Side-chain changes in a minibinder directed at a CN hydrolase domain

The target is a CN hydrolase domain-containing protein from Veillonellaceae, possibly one domain of a longer chain.

Target sequence: MKLRIALLQMHVEMGNPKVNFAHARDMMEKAMEKKPDILVLPETWNTGFFPKENLSLLADEEGKETCSLLSSIAASHGVNIVGGTTAVKVGQDIYNRSYVFDRKGDLVTSFDKIHGFSLSGEPGYFRMGNHLSHFELDGLSCSMAICYDIRFPELIRREALLDVDLFFVPAAWPKIRNHHWVTLNRARAIENQFYMACVNQAGKSGDTEYAGESLLLDPWGEDICHLEDDEDIAFGRVDTDVIHEVRSRINVFRDRRPDWDKVE

The site comprises an exposed strand edge, neighbouring strands and loops, and an adjacent helix. The binder is a 75-residue minibinder.

Starting design: VSRFQRLADELFRRFGNDPVAFYRAFRRAYREVTDGDRSASLTFEYDADGRGIIVRTNRRFTDDELAEILRRAAR

Modelled complex:
């Protein structure tokens, strides 16, 4: 099975959801000129990461604006969308939430960031997720993690054990730690032998410069795409036959010893 | 609660509430019964402690097809 993935490395304005929603629409429409099978957006593309005291005011109430936009683009173009994340308010709680839509514009799954980045103060403003999700797009086996989550190999391996072909990582990863962004994502692709679509913000948002350097990685951890630091849209192909070839050559899942490999 | 979800809940218990063992068997059976139809989709959500699972599909199944999924997954 072969699919074309679009990585939408978006510049995000801190605290300006109206501009950011319009910009996300424009980038998705532009990406559709190349007719990809899956669009991928970065983390917190509505509010930026994040307008602290204004977060409650700016967050998307029940995800209505996010879901309306993503569902509409998905249905009108017949494209799958991994919607990055938006700040979503449900009651008094605010989540760093991803929505995934199929080609009909139907909601496939949602996922809330599991690990809050304490240095940023994120756990004081966002409620952390409590579930994992495995889903399918065009029959392709998928899962995801959000930004800081990639520092936790236990999480990524748990998801990989469900036989994942393509793993998504929307992020708002700062330029000062770009080496960690690139290295960790390559390590996760290598050790779990799956494709990774890793989409970061680009440019300055508030007081933070974002790394860009979005990646599409093959199951050997080799770059299919490696974007620079500016806003851009890149396209790459995934091929599930490559996963089979890599795993037949080095069968890391067969070679696991769960009684030794379990942590805690 | 749909019949699809009740089938999944029963299998989950048979696999000792092990989400990995359950879902690998369930997804295999789902794919065999849908004959690799790429428009058929399966979503699986579970919490970290394994107490709750949700399965969703965009495909309608007859009772015979549900029984076949159960039979194949239970192998």
């Amino acid at each position: 099975m072969k699919l074309r993935i679009a990585l939408l490395q978006m510049h995000v304005e801190m605290g300006n959801p109206k501009v950011n929603f319009a910009h996300a629409r424009d980038m998705m429409e532009k990406a559709m000129e190349k007719k990809p099978d899956i669009l991928v957006l970065p983390e917190t593309w509505n509010t930026g990461f994040f307008p602290k005291e204004n977060l409650s005011l700016l967050a998307d109430e029940e995800g209505k604006e996010t879901c309306s936009l993503l569902s509409s683009i998905a249905a009108s173009h017949g494209v799958n969308i991994v919607g990055g994340t938006t700040a979503v308010k449900v009651g008094q709680d605010i989540y760093n939430r991803s929505y995934v839509f199929d080609r009909k514009g139907d909601l496939v799954t949602s996922f809330d960031k599991i690990h809050g980045f304490s240095l940023s103060g994120e756990p004081g403003y966002f409620r952390m997720g409590n579930h994992l999700s495995h889903f399918e797009l065009d029959g392709l086996s998928c899962s995801m993690a959000i930004c800081y989550d990639i520092r936790f190999p236990e999480l990524i391996r748990r998801e990989a054990l469900l036989d994942v072909d393509l793993f998504f990582v929307p992020a708002a990863w700062p330029k000062i730690r770009n080496h960690h962004w690139v290295t960790l994502n390559r390590a996760r692709a290598i050790e779990n032998q799956f494709y990774m679509a890793c989409v970061n913000q680009a440019g300055k948002s508030g007081d933070t410069e974002y790394a860009g350097e979005s990646l599409l990685l093959d199951p050997w951890g080799e770059d299919i795409c490696h974007l620079e630091d500016d806003e851009d849209i890149a396209f790459g192909r995934v091929d599930t036959d490559v996963i089979h070839e890599v795993r037949s050559r080095i069968n890391v899942f067969r070679d696991r010893r769960p009684d030794w490999d379990k942590v805690e | 609660v749909s019949r699809f979800q009740r089938l999944a809940d029963e299998l989950f218990r048979r696999f000792g509430n092990d989400p990995v063992a359950f879902y690998r068997a369930f997804r295999r059976a789902y794919r065999e019964v849908t004959d690799g139809d790429r428009s058929a989709s399966l979503t699986f959500e579970y919490d970290a402690d394994g107490r709750g699972i949700i399965v969703r599909t965009n495909r309608r199944f007859t009772d015979d097809e549900l029984a076949e999924i159960l039979r194949r997954a239970a192998r």

The binder's first strand pairs with target residues Leu132 to Glu136, while its second helix meets His134, Glu136, Leu161 and Leu162. Throughout, Met1 and residues numbered above 100 belong to the target, and all others to the binder. Every structure and binding effect described here is computed, and none is measured. Each mutant is compared with the template, the best design so far.

1. The first mutant has asparagine in place of Ser41 and phenylalanine in place of Asp47, loop residues that only graze the target, at Glu136 and at Asn130 and His131 respectively. Binding is expected to increase, and this mutant becomes the template. Asn41 lies against Glu136 and hydrogen-bonds to the Gly139 backbone, Arg38 gains a backbone bond to Gly139, and Phe47 rests on Asn130 and His131. The longer side chains probably secure both ends of the paired strand.

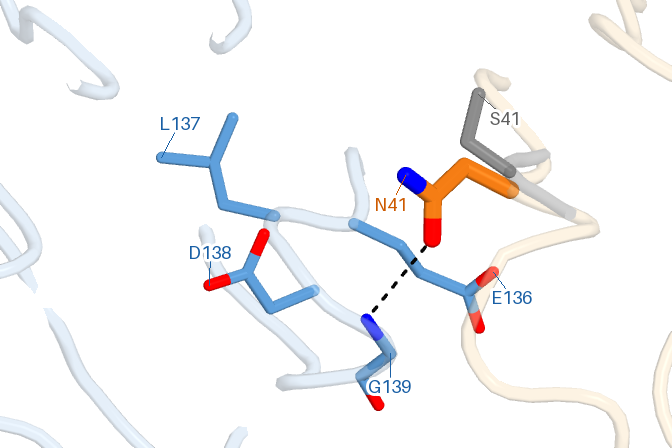
Asparagine in place of Ser41 near target Glu136 and Gly139, with the old side chain gray, the new one orange and target residues blue. In every panel, a dashed line is a polar contact in that particular model; only those that persist from model to model count as bonds in the text.

2. Alanine is put in place of Tyr23, proline in place of Phe44 and tyrosine in place of Phe47. Tyr23 and Phe44 both touch Leu162 and bond to His134, the latter through its backbone; Phe47 covers Asn130 and His131. With these changes, predicted binding falls steeply. No reliable pose emerges, but proline lacks the amide hydrogen used in strand pairing, and alanine would leave a gap over Leu162.

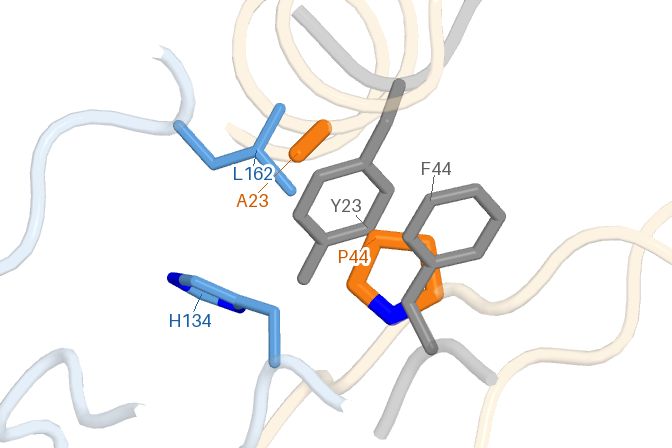
Proline in place of Phe44 and alanine in place of Tyr23, laid onto the template's pose beside target His134 and Leu162.

3. This mutant carries proline in place of Arg27, histidine in place of Phe47 and tyrosine in place of Ala48. Arg27 forms a salt bridge with Glu136, Phe47 contacts Asn130 and His131, and Ala48 brushes Arg158. The combination strongly disfavors modelled binding. Tyr48 reaches Asn130 and Leu132, but His47 keeps only His131 and Pro27 has no lasting contact. Proline removes the charge pair and probably distorts the helix.

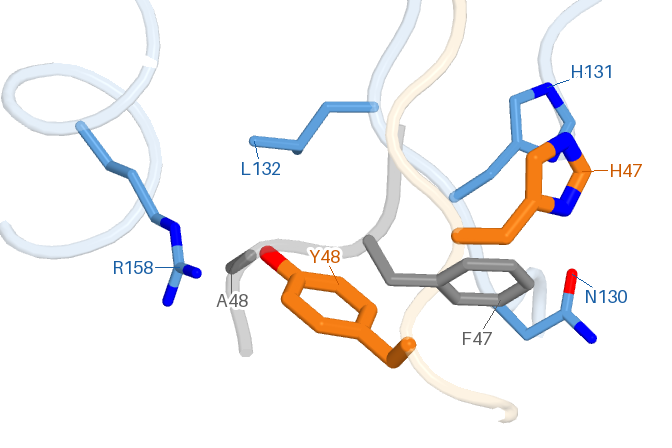
Tyrosine in place of Ala48 and histidine in place of Phe47, with the old binder laid onto the new pose near target Asn130, His131, Leu132 and Arg158.

4. The changes are asparagine in place of Arg27, histidine in place of Leu42 and tyrosine in place of Glu45. Arg27 and the Leu42 backbone both bond to Glu136, while Glu45 bonds to Thr109 and touches His131 and Ser133. The prediction is much worse binding. His42 and Tyr45 preserve their predecessors' hydrogen bonds, but short, neutral Asn27 loses Glu136, and the helix gives up contacts with Leu161 and Leu162. A loosened helix is a plausible cause.

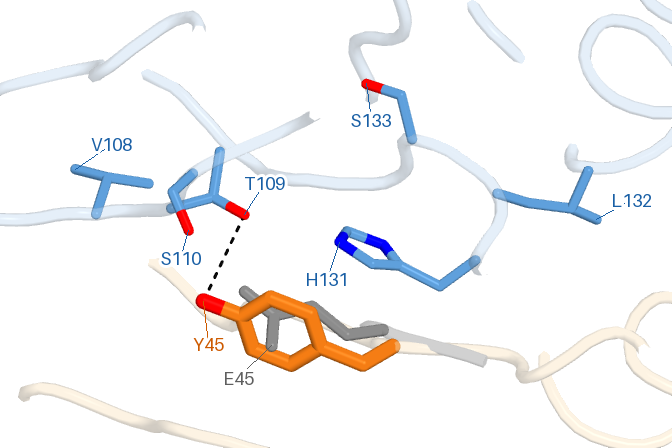
Tyrosine in place of Glu45 near target Thr109, His131 and Ser133.

5. Here phenylalanine stands in place of Tyr23, lysine in place of Arg24 and aspartate in place of Glu45, whose side chains bond to His134, the Leu161 backbone and Thr109 respectively. The set is predicted to be neutral, and the template is retained. Phe23 still covers His134 and Leu162, Lys24 forms a salt bridge with Asp163, and Asp45 bonds to Ser133. The polar contacts lost and gained seem to balance.

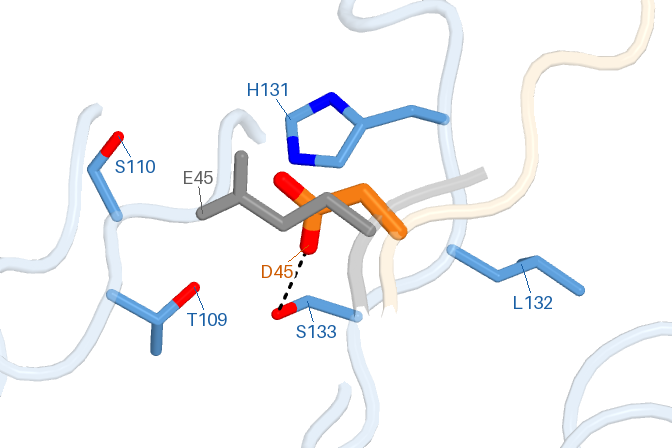
Aspartate in place of Glu45 near target Thr109, His131 and Ser133.

6. This mutant has serine in place of Asn41, aspartate in place of Phe47 and asparagine in place of Arg60. Asn41 holds Glu136 and Gly139, Phe47 covers Asn130 and His131, and Arg60 has no regular partner. Binding is expected to decrease. Ser41 and Asp47 only skim the surface, and both bonds to Gly139 disappear. This reversal supports the value of the first mutant's pair without separating its members.

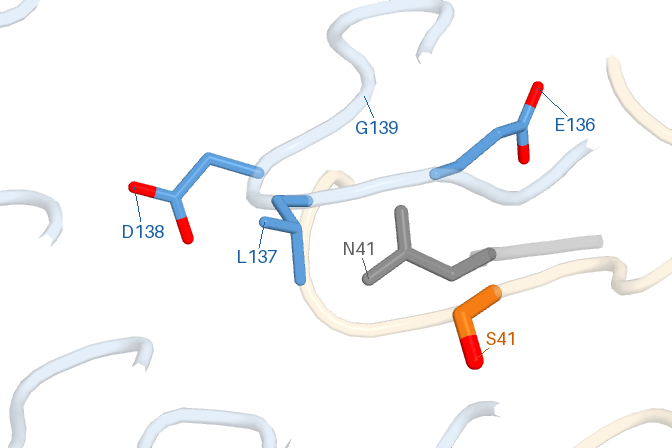
Serine in place of Asn41 near target Glu136 and Gly139.

7. Histidine is put in place of Tyr23, valine in place of Tyr46 and aspartate in place of Phe47. Tyr23 lies on His134 and Leu162, Tyr46 on Leu132 and Leu162, and Phe47 on Asn130 and His131. Predicted binding falls. His23 keeps its predecessor's contacts and bonds to the Leu162 backbone, but Val46 retains only its backbone pairing and Asp47 makes little contact. New hydrogen bonds apparently fail to offset the loss of two adjacent aromatic rings.

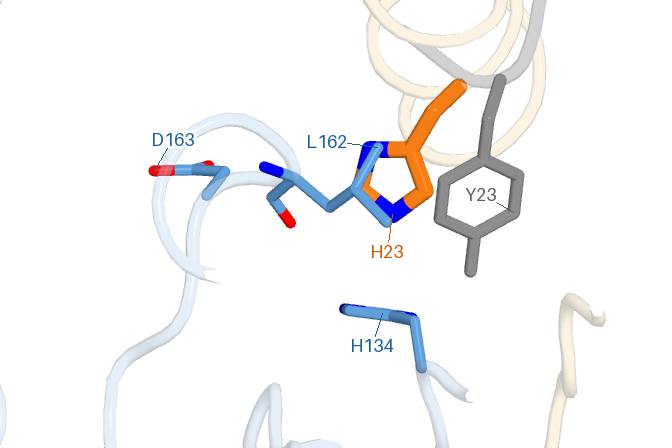
Histidine in place of Tyr23 near target His134, Leu162 and Asp163.

8. The changes are tyrosine in place of Arg27, valine in place of Thr43 and tyrosine in place of Arg51. Arg27 pairs with Glu136, Thr43 bonds to the Val108 backbone, and Arg51 grazes Asn130. Together they strongly disfavor computed binding. Tyr27 touches His134 and hydrogen-bonds to Glu136 but offers no charge, Val43 touches Val108 without a hydroxyl to bond to it, and Tyr51 finds no stable partner. Either lost polar interaction could be responsible.

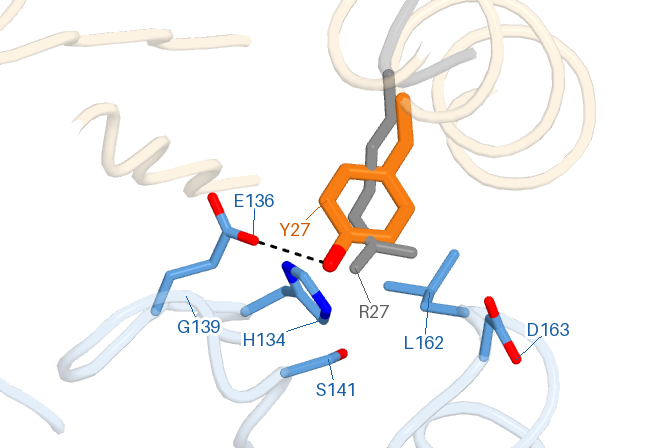
Tyrosine in place of Arg27 near target His134 and Glu136.

9. This mutant combines tyrosine in place of Arg27, glutamine in place of Glu45 and isoleucine in place of Tyr46. The old residues engage Glu136, Thr109 and Leu132 respectively, among other partners. The prediction is far worse binding. Tyr27 again bonds to Glu136, Gln45 turns to His131 and the Ser110 backbone, and Ile46 keeps its backbone pairing and touches Leu162. Every mutant lacking Arg27 fares very poorly, which implicates the salt bridge, although other changes always accompany its loss.

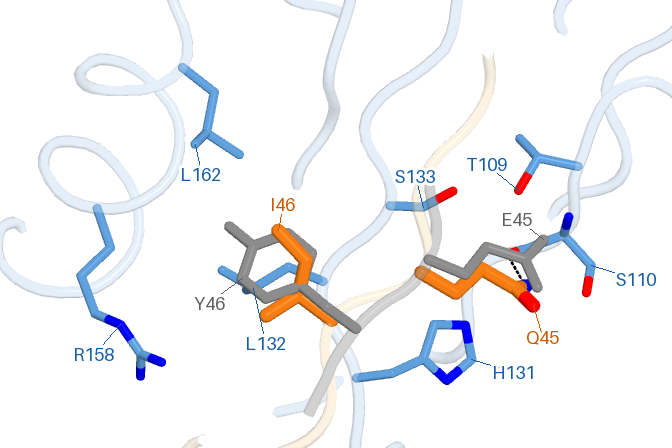
Glutamine in place of Glu45 and isoleucine in place of Tyr46 near target Thr109, Ser110, His131, Leu132 and Leu162.

10. Phenylalanine stands in place of Tyr23, methionine in place of Phe44 and proline in place of Ala48. The two aromatic residues engage His134 and Leu162, while Ala48 scarcely reaches Arg158. The set is predicted to be beneficial, and this mutant becomes the template. Phe23 and Met44 keep the packing, Met44 preserves the strand pairing, and Pro48 settles against Arg158, although Tyr46 leaves both leucines. Flexible methionine may fit Leu162 better, or proline may stiffen the loop; neither is tested alone.

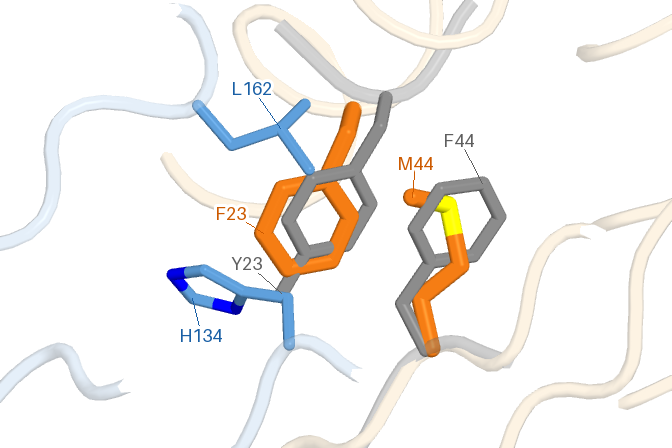
Methionine in place of Phe44 and phenylalanine in place of Tyr23 near target His134 and Leu162.

11. The changes are aspartate in place of Glu45, glutamate in place of Arg60 and lysine in place of Leu70. Only Glu45 has steady partners, Thr109 and His131. Binding is expected to stay level with the template. Asp45 bonds to Ser133 and Arg56 takes over Thr109, probably compensating for the shorter side chain. Glu60 and Lys70 remain outside the interface.

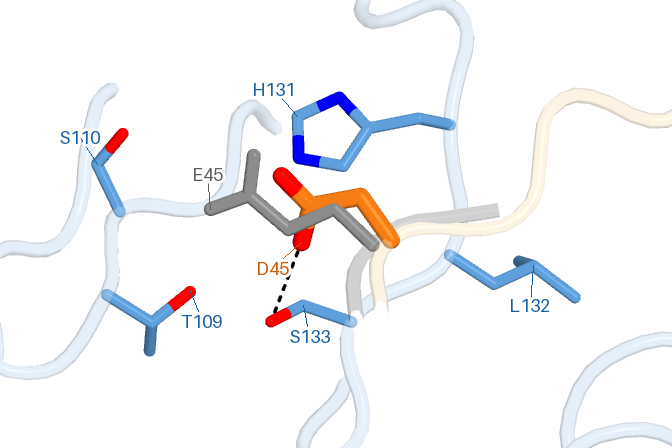
Aspartate in place of Glu45 beside target Thr109 and Ser133.

12. Glycine is put in place of Asn17, a loop residue without lasting target contact, and aspartate in place of Glu45, which meets Thr109 and His131. Predicted binding holds steady. Gly17 stays clear of the target, while Asp45 bonds to both Thr109 and Ser133. These hydroxyls seem to accept an acid of either length.

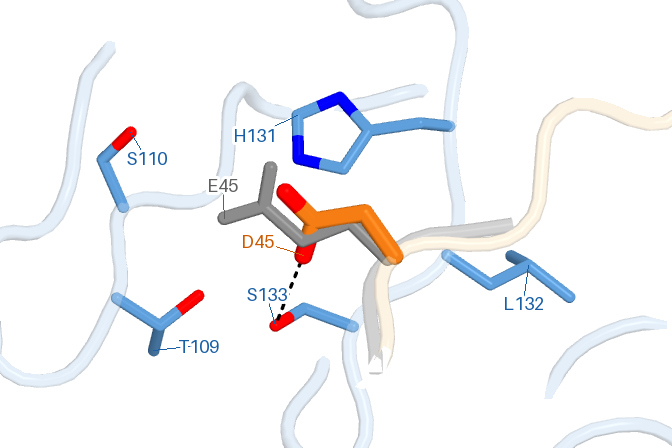
Aspartate in place of Glu45 among target Thr109, His131 and Ser133.

13. This mutant has phenylalanine in place of Thr43, which bonds to the Val108 backbone and touches Phe135, and lysine in place of Arg56, which grazes Val108. The pair disfavors modelled binding. Phe43 lies on Val108 and Phe135 but cannot make the hydrogen bond, Lys56 has no steady contact, and Arg24 releases Leu161. As with valine in mutant 8, nonpolar contact appears a poor substitute for the threonine hydroxyl.

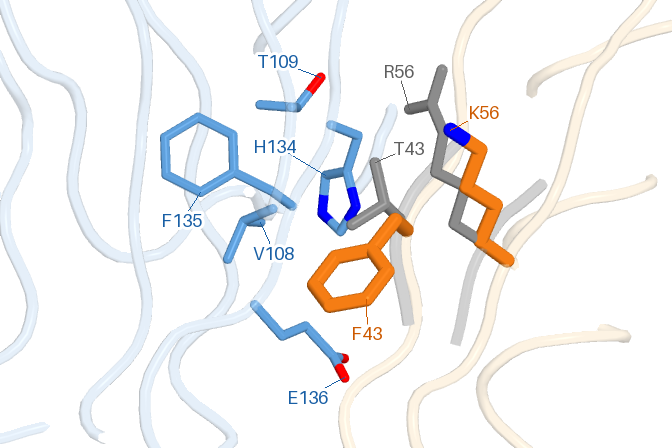
Phenylalanine in place of Thr43 and lysine in place of Arg56 near target Val108 and Phe135.

14. The changes are lysine in place of Arg24, which bonds to the Leu161 backbone, and serine in place of Asn58, which brushes Asp102. The prediction is no appreciable difference. Lys24 only skims Leu161 and Ser58 loses contact, suggesting that neither original interaction contributes much.

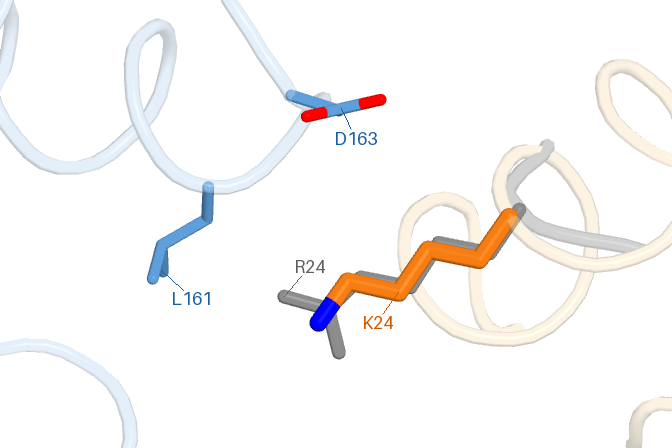
Lysine in place of Arg24 near target Leu161 and Asp163.

15. Lysine stands in place of Arg24 and aspartate in place of Glu45, which bond to Leu161 and Thr109 respectively. The pair is predicted to be neutral, and the template is retained. Lys24 grazes Leu161 and Asp163, Asp45 bonds to Ser133, and Arg56 picks up Thr109. Both changes conserve charge, and the polar contacts seem simply to rearrange.

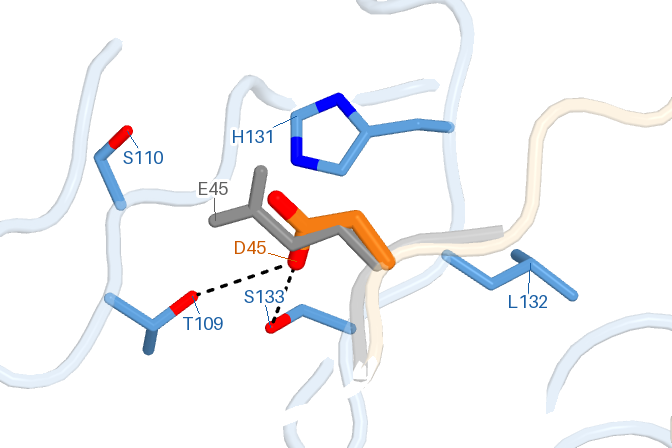
Aspartate in place of Glu45 next to target Thr109, His131 and Ser133.

The best design overall is mutant 10, which carries Phe23, Asn41, Met44, Phe47 and Pro48. Its interface is modelled with confidence, and it is predicted to bind far better than the starting design.

Final design: VSRFQRLADELFRRFGNDPVAFFRAFRRAYREVTDGDRSANLTMEYFPDGRGIIVRTNRRFTDDELAEILRRAAR

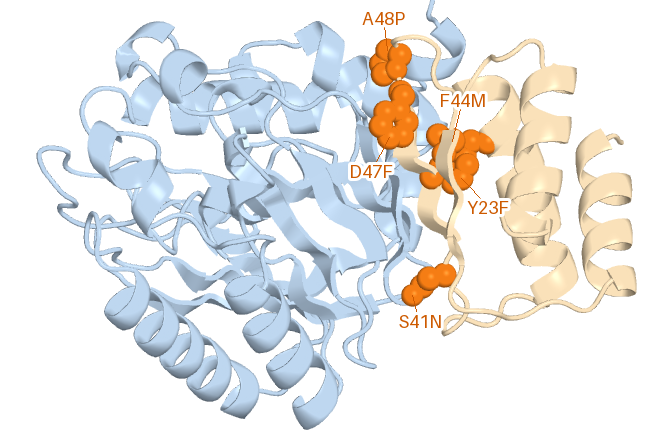
The final complex, with the target pale blue, the binder pale orange and side chains that differ from the start as orange spheres.

The predictions favor a binder that pairs its backbone at positions 42, 44 and 46 with the target's Glu136, His134 and Leu132. Beside that strand, they favor nonpolar cover for Leu162 from Val20, an aromatic ring at 23 and methionine or phenylalanine at 44. Glu136 is best met by positive charge, from Arg27 alongside Arg31, and the Val108 backbone by the hydroxyl of Thr43. At the strand's ends, the preferred designs place asparagine at 41 toward Gly139, phenylalanine at 47 over Asn130 and His131, and proline at 48 against Arg158. Position 24 tolerates arginine or lysine, and position 45 either acid. The features to avoid, each judged in combination with other changes, are neutral residues at 27, nonpolar residues at 43, aspartate at 47, alanine at 23, and proline within the paired strand or the contacting helix.